Biochemist: The target is an MmcQ/YjbR family DNA-binding protein from Micrococcales.

Target sequence: MTARKARLADLAEIALALPEVEEGTSWGRPAYVVRKKSFLHFREPRPDAIDPDTGERMQDVILLSVADQNDKDALVASDGPWFTTPHFDGYNAILVRERDLGKLTRRELEEVITDAWAAKAPRRLVEKFFDEA

Starting binder sequence: RVTRREGRALLRFARSPRVRRRLERKYGPDIMDAFEELVEEGSYDLFRDELRDKAPDIFAEYERRQ

Computed backbone of the complex, before any changes:
Amino acid sequence: MTARKARLADLAEIALALPEVEEGTSWGRPAYVVRKKSFLHFREPRPDAIDPDTGERMQDVILLSVADQNDKDALVASDGPWFTTPHFDGYNAILVRERDLGKLTRRELEEVITDAWAAKAPRRLVEKFFDEA
Amino acid sequence: RVTRREGRALLRFARSPRVRRRLERKYGPDIMDAFEELVEEGSYDLFRDELRDKAPDIFAEYERRQ
Repeated sequence: MTARKARLADLAEIALALPEVEEGTSWGRPAYVVRKKSFLHFREPRPDAIDPDTGERMQDVILLSVADQNDKDALVASDGPWFTTPHFDGYNAILVRERDLGKLTRRELEEVITDAWAAKAPRRLVEKFFDEA
Repeated sequence: RVTRREGRALLRFARSPRVRRRLERKYGPDIMDAFEELVEEGSYDLFRDELRDKAPDIFAEYERRQ
């Protein structure tokens, strides 16, 4: 009935179910890649991503690709837990914390992960996926 | 703002055999693909910032040679 909330395990399940996705690394951290391009990876702590409750650098930031800045702006403006930092100004990526995944339904997370994959996958692979869906 | 020429020059420096080996030893072989992707996408400022954060000694060496 109600859409269930997302959890960290859903991230792996959704990503690995997409065509030609493999576990890999990007920027020295775990990632999901398609044809050697990362569309989802875990970020190192950074000085411009500070937890407002603890004052410490966020330790649980996930980065996902977006297709363009319009899509990024829409996610930032949404009621969801999506954010960005000055480090990523102008870059086609969106951030979410692991601890905030439960603020999304699994369907919402699946939609964003699928779009991230589509932003990096070869066009023909993307077209085939959506034609068969 | 890092220009296209500056970004490409920095990438050539990062790809030199000695520098590349140091970066790949610390961050794995995929680090060079990540840098190349940023330059291909025109994200030159982000590339400079990521290289400086991950290898400040290498970045300082590059700047001295400029």

Every structure and effect we discuss is predicted, and nothing is measured.

What is your best estimate: does p.Asp30Glu/p.Asp53Glu in the binder strengthen, weaken or preserve binding?

Structural biologist: Weakens, by this estimate. Asp30 hydrogen-bonds to target Thr25, and Asp53 forms a salt bridge with target Arg46. With both lengthened, no reliable pose emerges, so reach may matter as well as charge. The starting design remains our baseline, the best so far.

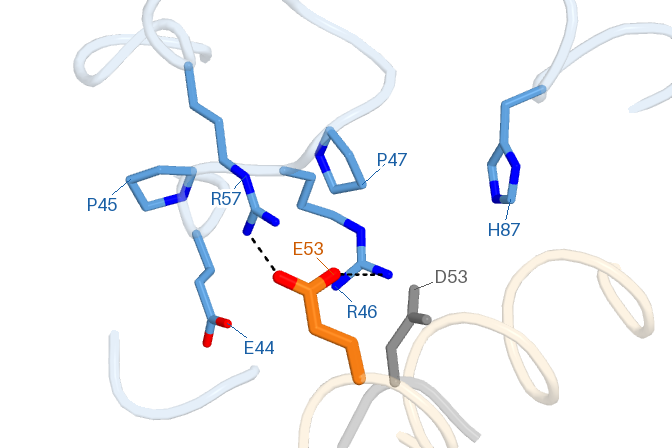
The p.Asp53Glu site, with the old side chain gray, the new one orange, and target residues including Glu44, Arg46 and His87 blue. Dashes in these pictures mark polar contacts in a single prediction; some don't hold up in repeat predictions, and the text doesn't count them.

Biochemist: Should I expect p.Glu41Val to boost binding?

Structural biologist: No, expect a decline. Glu41, on binder helix 3, pairs with target Lys120. Valine has no charge to offer, which may be why this variant cannot be placed with confidence.

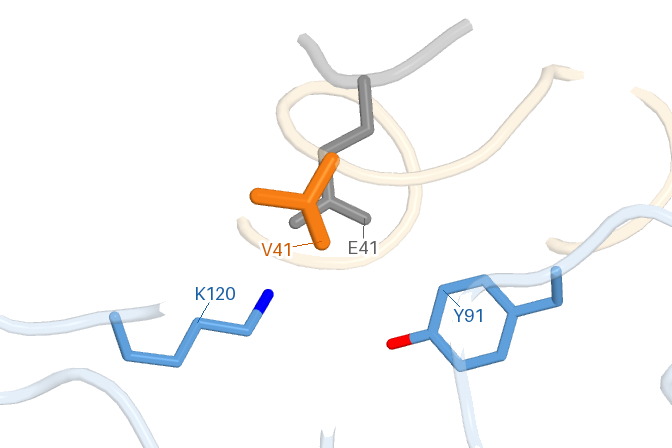
The p.Glu41Val variant laid onto the baseline pose, beside target Tyr91 and Lys120.

Biochemist: Could you check whether p.Glu37Asp/p.Asp53Lys gives the target a stronger partner than the baseline?

Structural biologist: No, a weaker one is predicted. Glu37 and Asp53 form salt bridges with target Lys120 and Arg46, respectively. Lysine could repel that arginine, but the new pose is uncertain and either mutation might contribute.

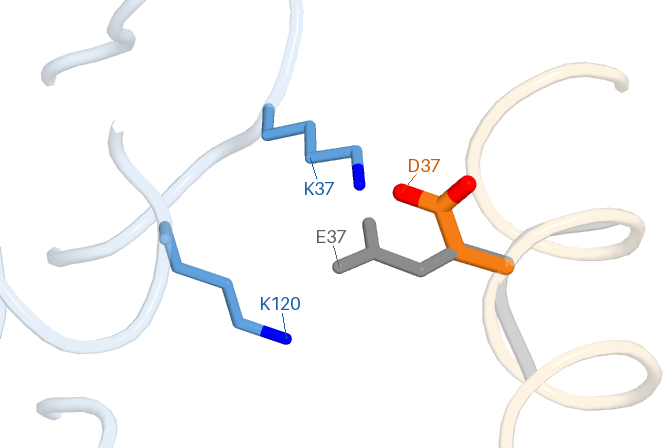
The p.Glu37Asp site overlaid on the baseline pose, with target Lys37 and Lys120.

Biochemist: Does p.Tyr27Ser/p.Glu41Leu strengthen, weaken or preserve binding?

Structural biologist: Weakens, by this estimate. Binder Tyr27, on helix 2, only grazes target Gly28, while leucine cannot keep Glu41's salt bridge. There is no dependable pose, and this round cannot separate the two effects.

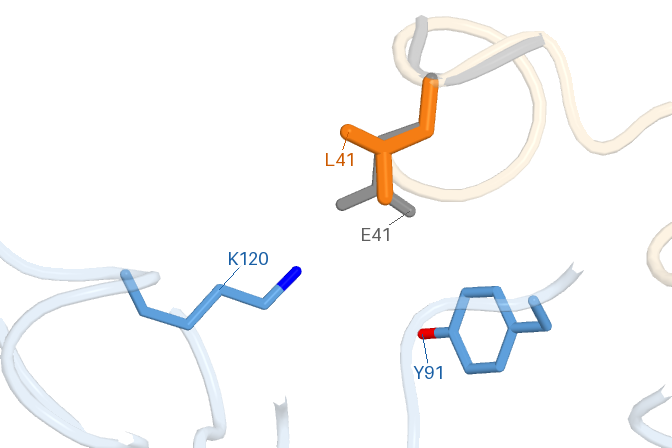
The p.Glu41Leu site overlaid on the baseline pose, with target Tyr91 and Lys120.

Biochemist: Should I expect a boost from p.Ala34Val/p.Glu50Val?

Structural biologist: No, expect a decline. Both original residues rest against target Trp27. Glu50, on helix 4, also pairs with target Arg43 and hydrogen-bonds to target His87. Valine can do neither, a plausible cost, though the new contacts are unresolved.

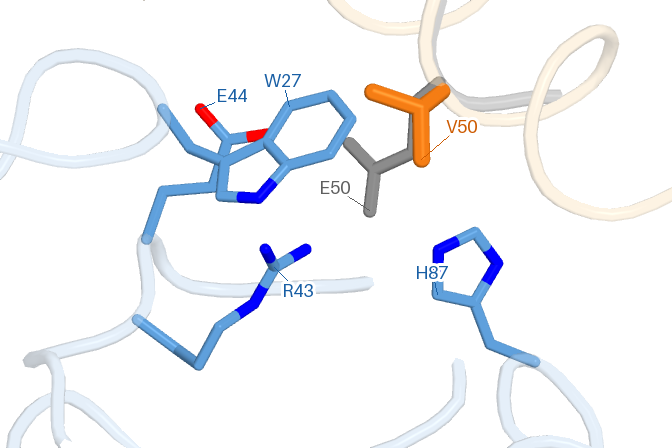
The p.Glu50Val site laid onto the baseline pose, among target Trp27, Arg43, Glu44 and His87.

Biochemist: Would p.Phe35Asp/p.Glu41Lys make a stronger partner?

Structural biologist: No, a weaker one, as modelled, with no trustworthy pose. Aspartate replaces a ring that lies against target Trp27, and lysine reverses the charge facing target Lys120. Either could hurt.

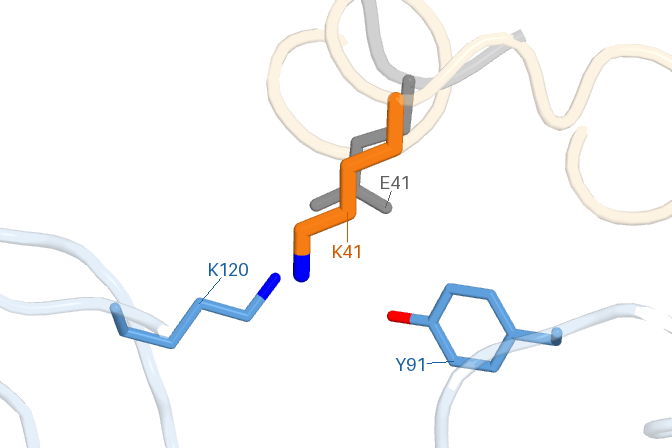
The p.Glu41Lys site superimposed on the baseline pose, near target Tyr91 and Lys120.

Biochemist: What is your estimate for p.Phe35Met/p.Glu50Met: stronger, weaker or unchanged?

Structural biologist: Weaker, by this estimate. Both original residues touch target Trp27. Methionine is hydrophobic, but supplies neither Phe35's ring nor Glu50's charge, perhaps explaining why no convincing pose appears. We still have the starting baseline.

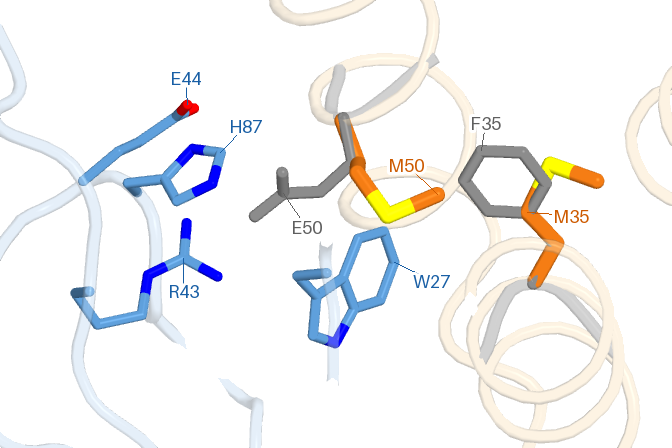
The p.Phe35Met/p.Glu50Met variant laid onto the baseline pose, with target Trp27, Arg43, Glu44 and His87.

Biochemist: Should I expect p.Ala34Trp to boost binding?

Structural biologist: Yes, a large boost is predicted. Alanine, on helix 3, touches only target Trp27, whereas tryptophan also reaches target His41 and Tyr91. Its broad ring probably fills space that a methyl group leaves empty.

Binder Asp30, Asp33 and Glu37 gain contacts with the target's Thr25 backbone, Lys36 and Lys37, respectively. Binder Leu38 leaves target Trp27, and binder Lys54 loses its salt bridge to target Glu44. This variant becomes the baseline.

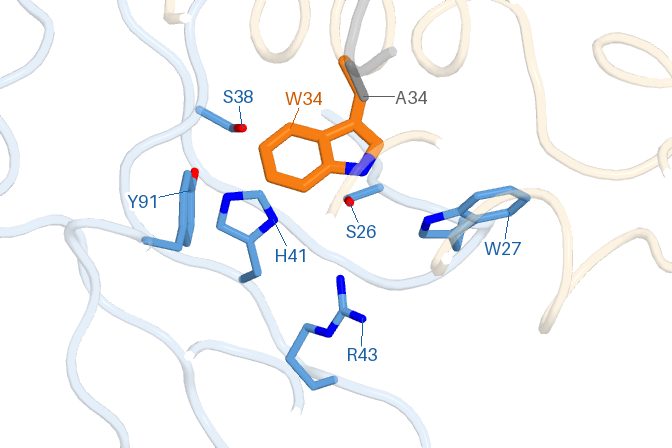
The p.Ala34Trp site, with target residues including Trp27, His41 and Tyr91.

Biochemist: Does p.Trp34Asn give the target a stronger partner than that?

Structural biologist: No, a far weaker one is predicted. Asparagine hydrogen-bonds to the target's Ser26 and Trp27 backbone but gives up its His41 and Tyr91. Those bonds apparently cannot replace broad aromatic packing, so Trp34 stays.

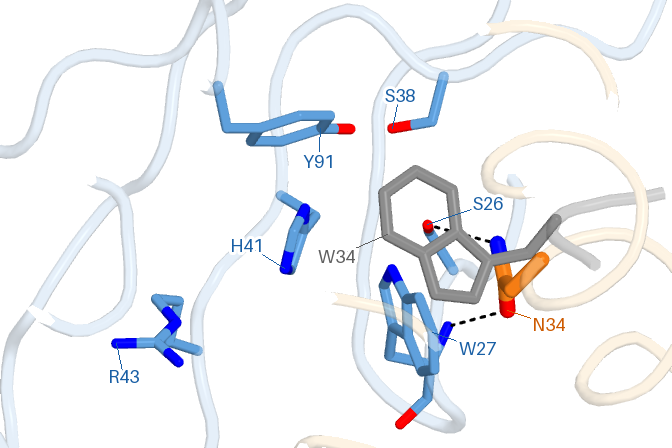
The p.Trp34Asn site, with target residues including Ser26, Trp27, His41 and Tyr91.

Biochemist: Would p.Tyr27Asn/p.Glu40Asn strengthen, weaken or preserve binding?

Structural biologist: Weakens it greatly, by this estimate. In this baseline, binder Tyr27 leans on target Trp27 and binder Glu40 pairs with target Lys37. Asn27 only brushes target Trp27 and Tyr91, Asn40 holds no lasting contact, and the binder sits differently. Either loss could be responsible.

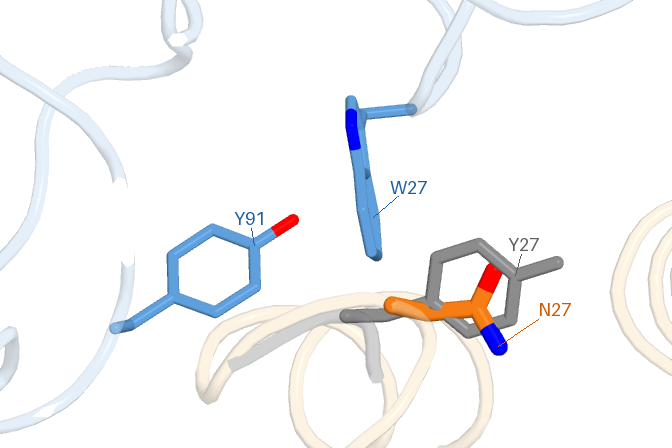
The p.Tyr27Asn site, with the old binder laid onto the new pose beside target Trp27 and Tyr91.

Biochemist: Should I expect a boost from p.Glu37Gln/p.Lys54His?

Structural biologist: Yes, expect a boost. Gln37 loses the salt bridge to target Lys120 but still touches target Lys37 and hydrogen-bonds to the backbone and side chain of target Ser38. His54, on helix 4, retains contact with target Trp27 and Glu44 and adds a hydrogen bond to the latter. That bond may help, though neither mutation is isolated. Both join the baseline.

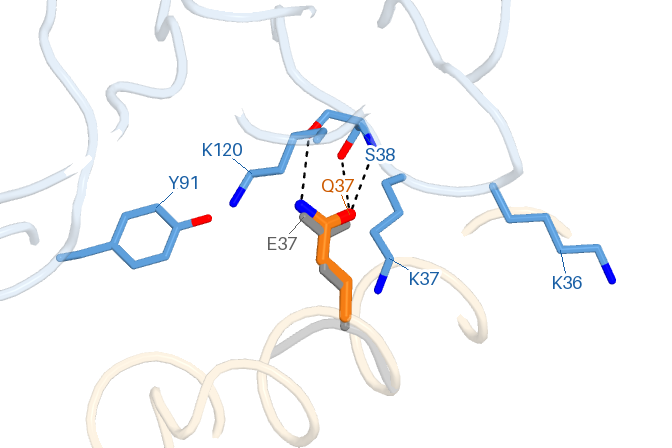
The p.Glu37Gln site, with target residues including Lys37, Ser38 and Lys120.

Biochemist: Could you check whether p.Leu38Trp makes a stronger partner?

Structural biologist: No, a weaker one, as modelled. Leu38 rests against target Tyr91. Tryptophan adds a hydrogen bond there and reaches target Trp27, but binder Trp34 exchanges both rings for contacts with target Thr25, Ser26 and Ser38. Binder Gln37 also loses one bond to Ser38. The two binder tryptophans, a helical turn apart, seem to compete for space.

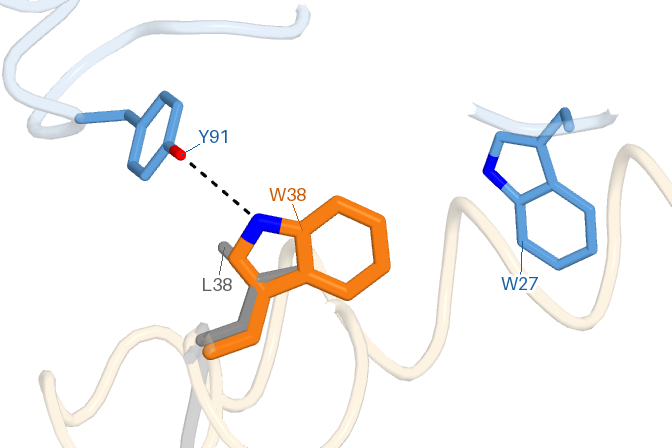
The p.Leu38Trp site beside target Trp27 and Tyr91.

Biochemist: Does p.Gln37Asp strengthen, weaken or preserve binding?

Structural biologist: Roughly preserves it, by this estimate. Aspartate trades the hydrogen bonds with target Ser38 for salt bridges to target Lys37 and Lys120, apparently an even exchange. The baseline keeps Gln37.

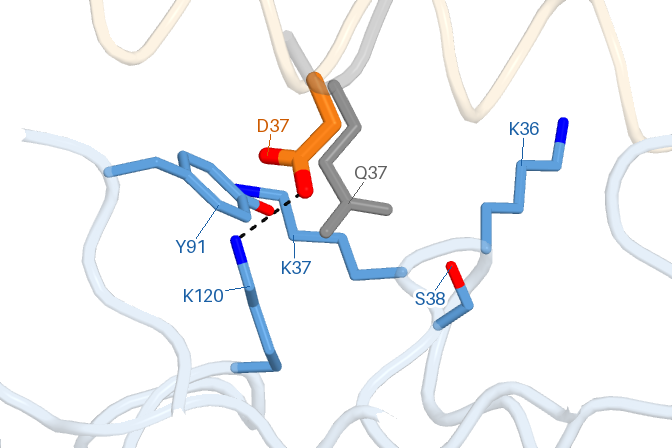
The p.Gln37Asp site, with target residues including Lys37, Ser38 and Lys120.

Biochemist: Should I expect p.Ile31Val to boost binding?

Structural biologist: No, expect little change. Both side chains meet target Trp27, so isoleucine's extra carbon seems dispensable. Ile31 stays.

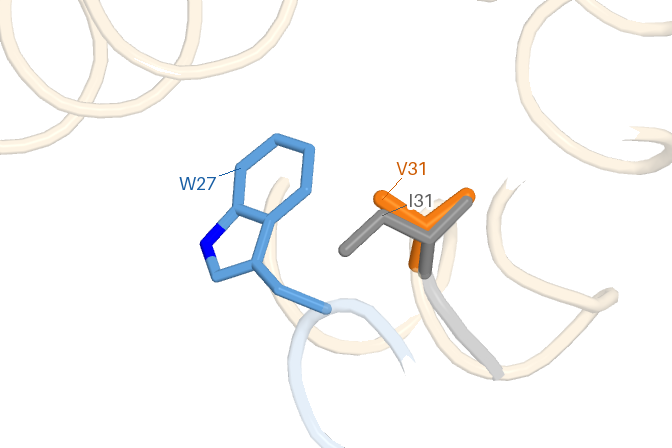
The p.Ile31Val site beside target Trp27.

Biochemist: Would p.Leu51Ile give the target a stronger partner?

Structural biologist: No, a roughly equivalent one is predicted. Either isomer on helix 4 only skims target Trp27. Binder Glu50 loses its packing against target His87, at no evident cost. We keep Leu51.

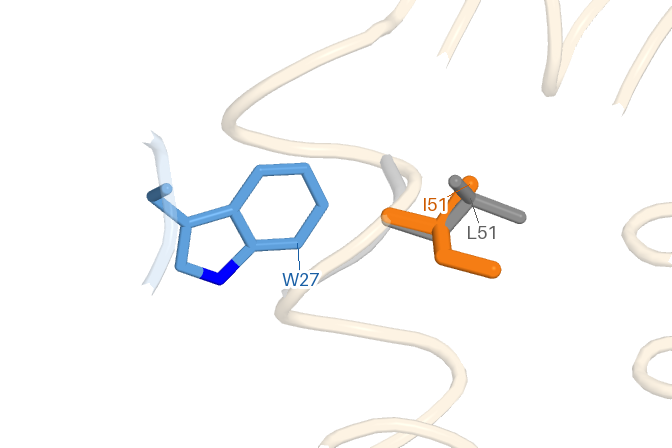
The p.Leu51Ile site beside target Trp27.

Biochemist: Your best estimate for p.Gln37Trp/p.Glu41Leu: stronger, weaker or unchanged?

Structural biologist: Far weaker, by this estimate. Trp37 touches target Ser38, Leu63 and Lys120 but keeps only the backbone hydrogen bond to Ser38. Leu41 swaps the Lys120 salt bridge for contact with target Tyr91 and Asn92. Meanwhile, binder Trp34, Leu38 and Ser43 all lose Tyr91, suggesting that the new packing displaces a better arrangement.

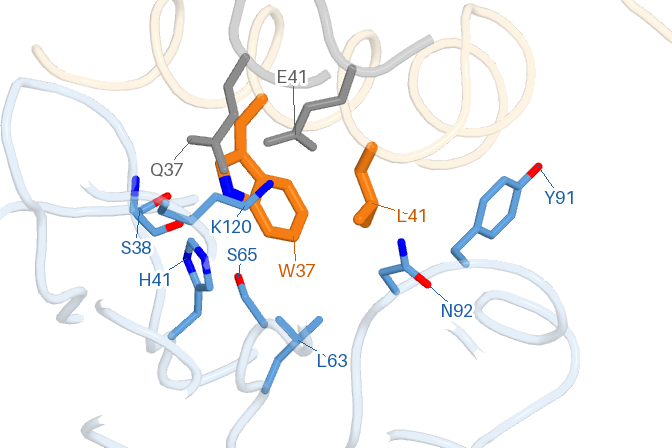
The p.Gln37Trp/p.Glu41Leu sites, with target residues including Ser38, Leu63, Tyr91, Asn92 and Lys120.

Biochemist: Should I expect p.Asp30Gln/p.Leu38His to boost binding?

Structural biologist: No, expect a decline. Gln30 preserves both hydrogen bonds to target Thr25 and adds contact with target Gly24. His38 meets target Tyr91 as leucine does, but binder Trp34 loses that ring. This loss may explain the result, though I cannot assign it to one mutation. Neither is kept.

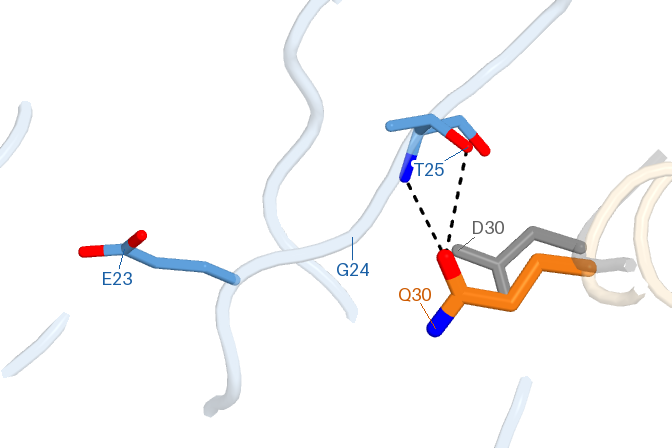
The p.Asp30Gln site beside target Glu23, Gly24 and Thr25.

Biochemist: Which design ranks highest overall?

Structural biologist: The one carrying p.Ala34Trp/p.Glu37Gln/p.Lys54His. It is predicted to bind far better than the start, and its interface is confidently modelled.

Its sequence: RVTRREGRALLRFARSPRVRRRLERKYGPDIMDWFEQLVEEGSYDLFRDELRDHAPDIFAEYERRQ

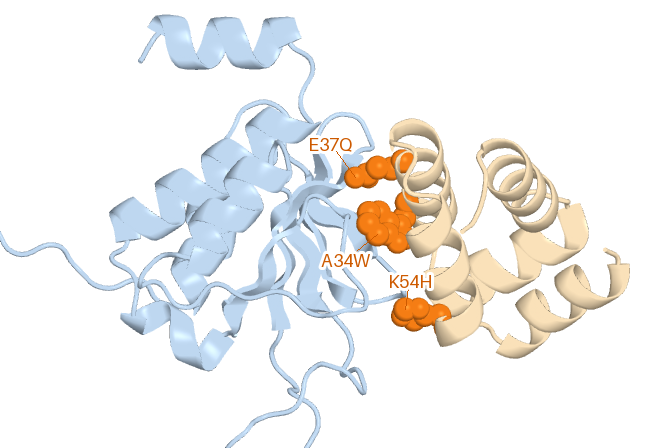
The whole final complex, with the target pale blue, the binder pale orange, and side chains that differ from the start as orange spheres.

Biochemist: So what does this target want from a binder?

Structural biologist: The predictions favor tryptophan at binder position 34, spanning target Trp27, His41 and Tyr91. Around it, the binder's Tyr27, Phe35 and isoleucine or valine at 31 cover target Trp27. Binder Leu38 meets target Tyr91, and binder Leu46, never varied here, lies against target His87, Phe88 and Tyr91.

Polar side chains complete the favored interface. Binder Glu40, Glu41, Glu50 and Asp53 pair with target Lys37, Lys120, Arg43 and Arg46, respectively, although only Glu41 is examined alone. Binder Asp30 and His54 supply hydrogen bonds, and position 37 accepts glutamine or aspartate.

The predictions argue against a small residue at 34, removing the negative charge at 41, and bulky substitutions nearby that pull Trp34 away from target Tyr91, even when they make new contacts of their own.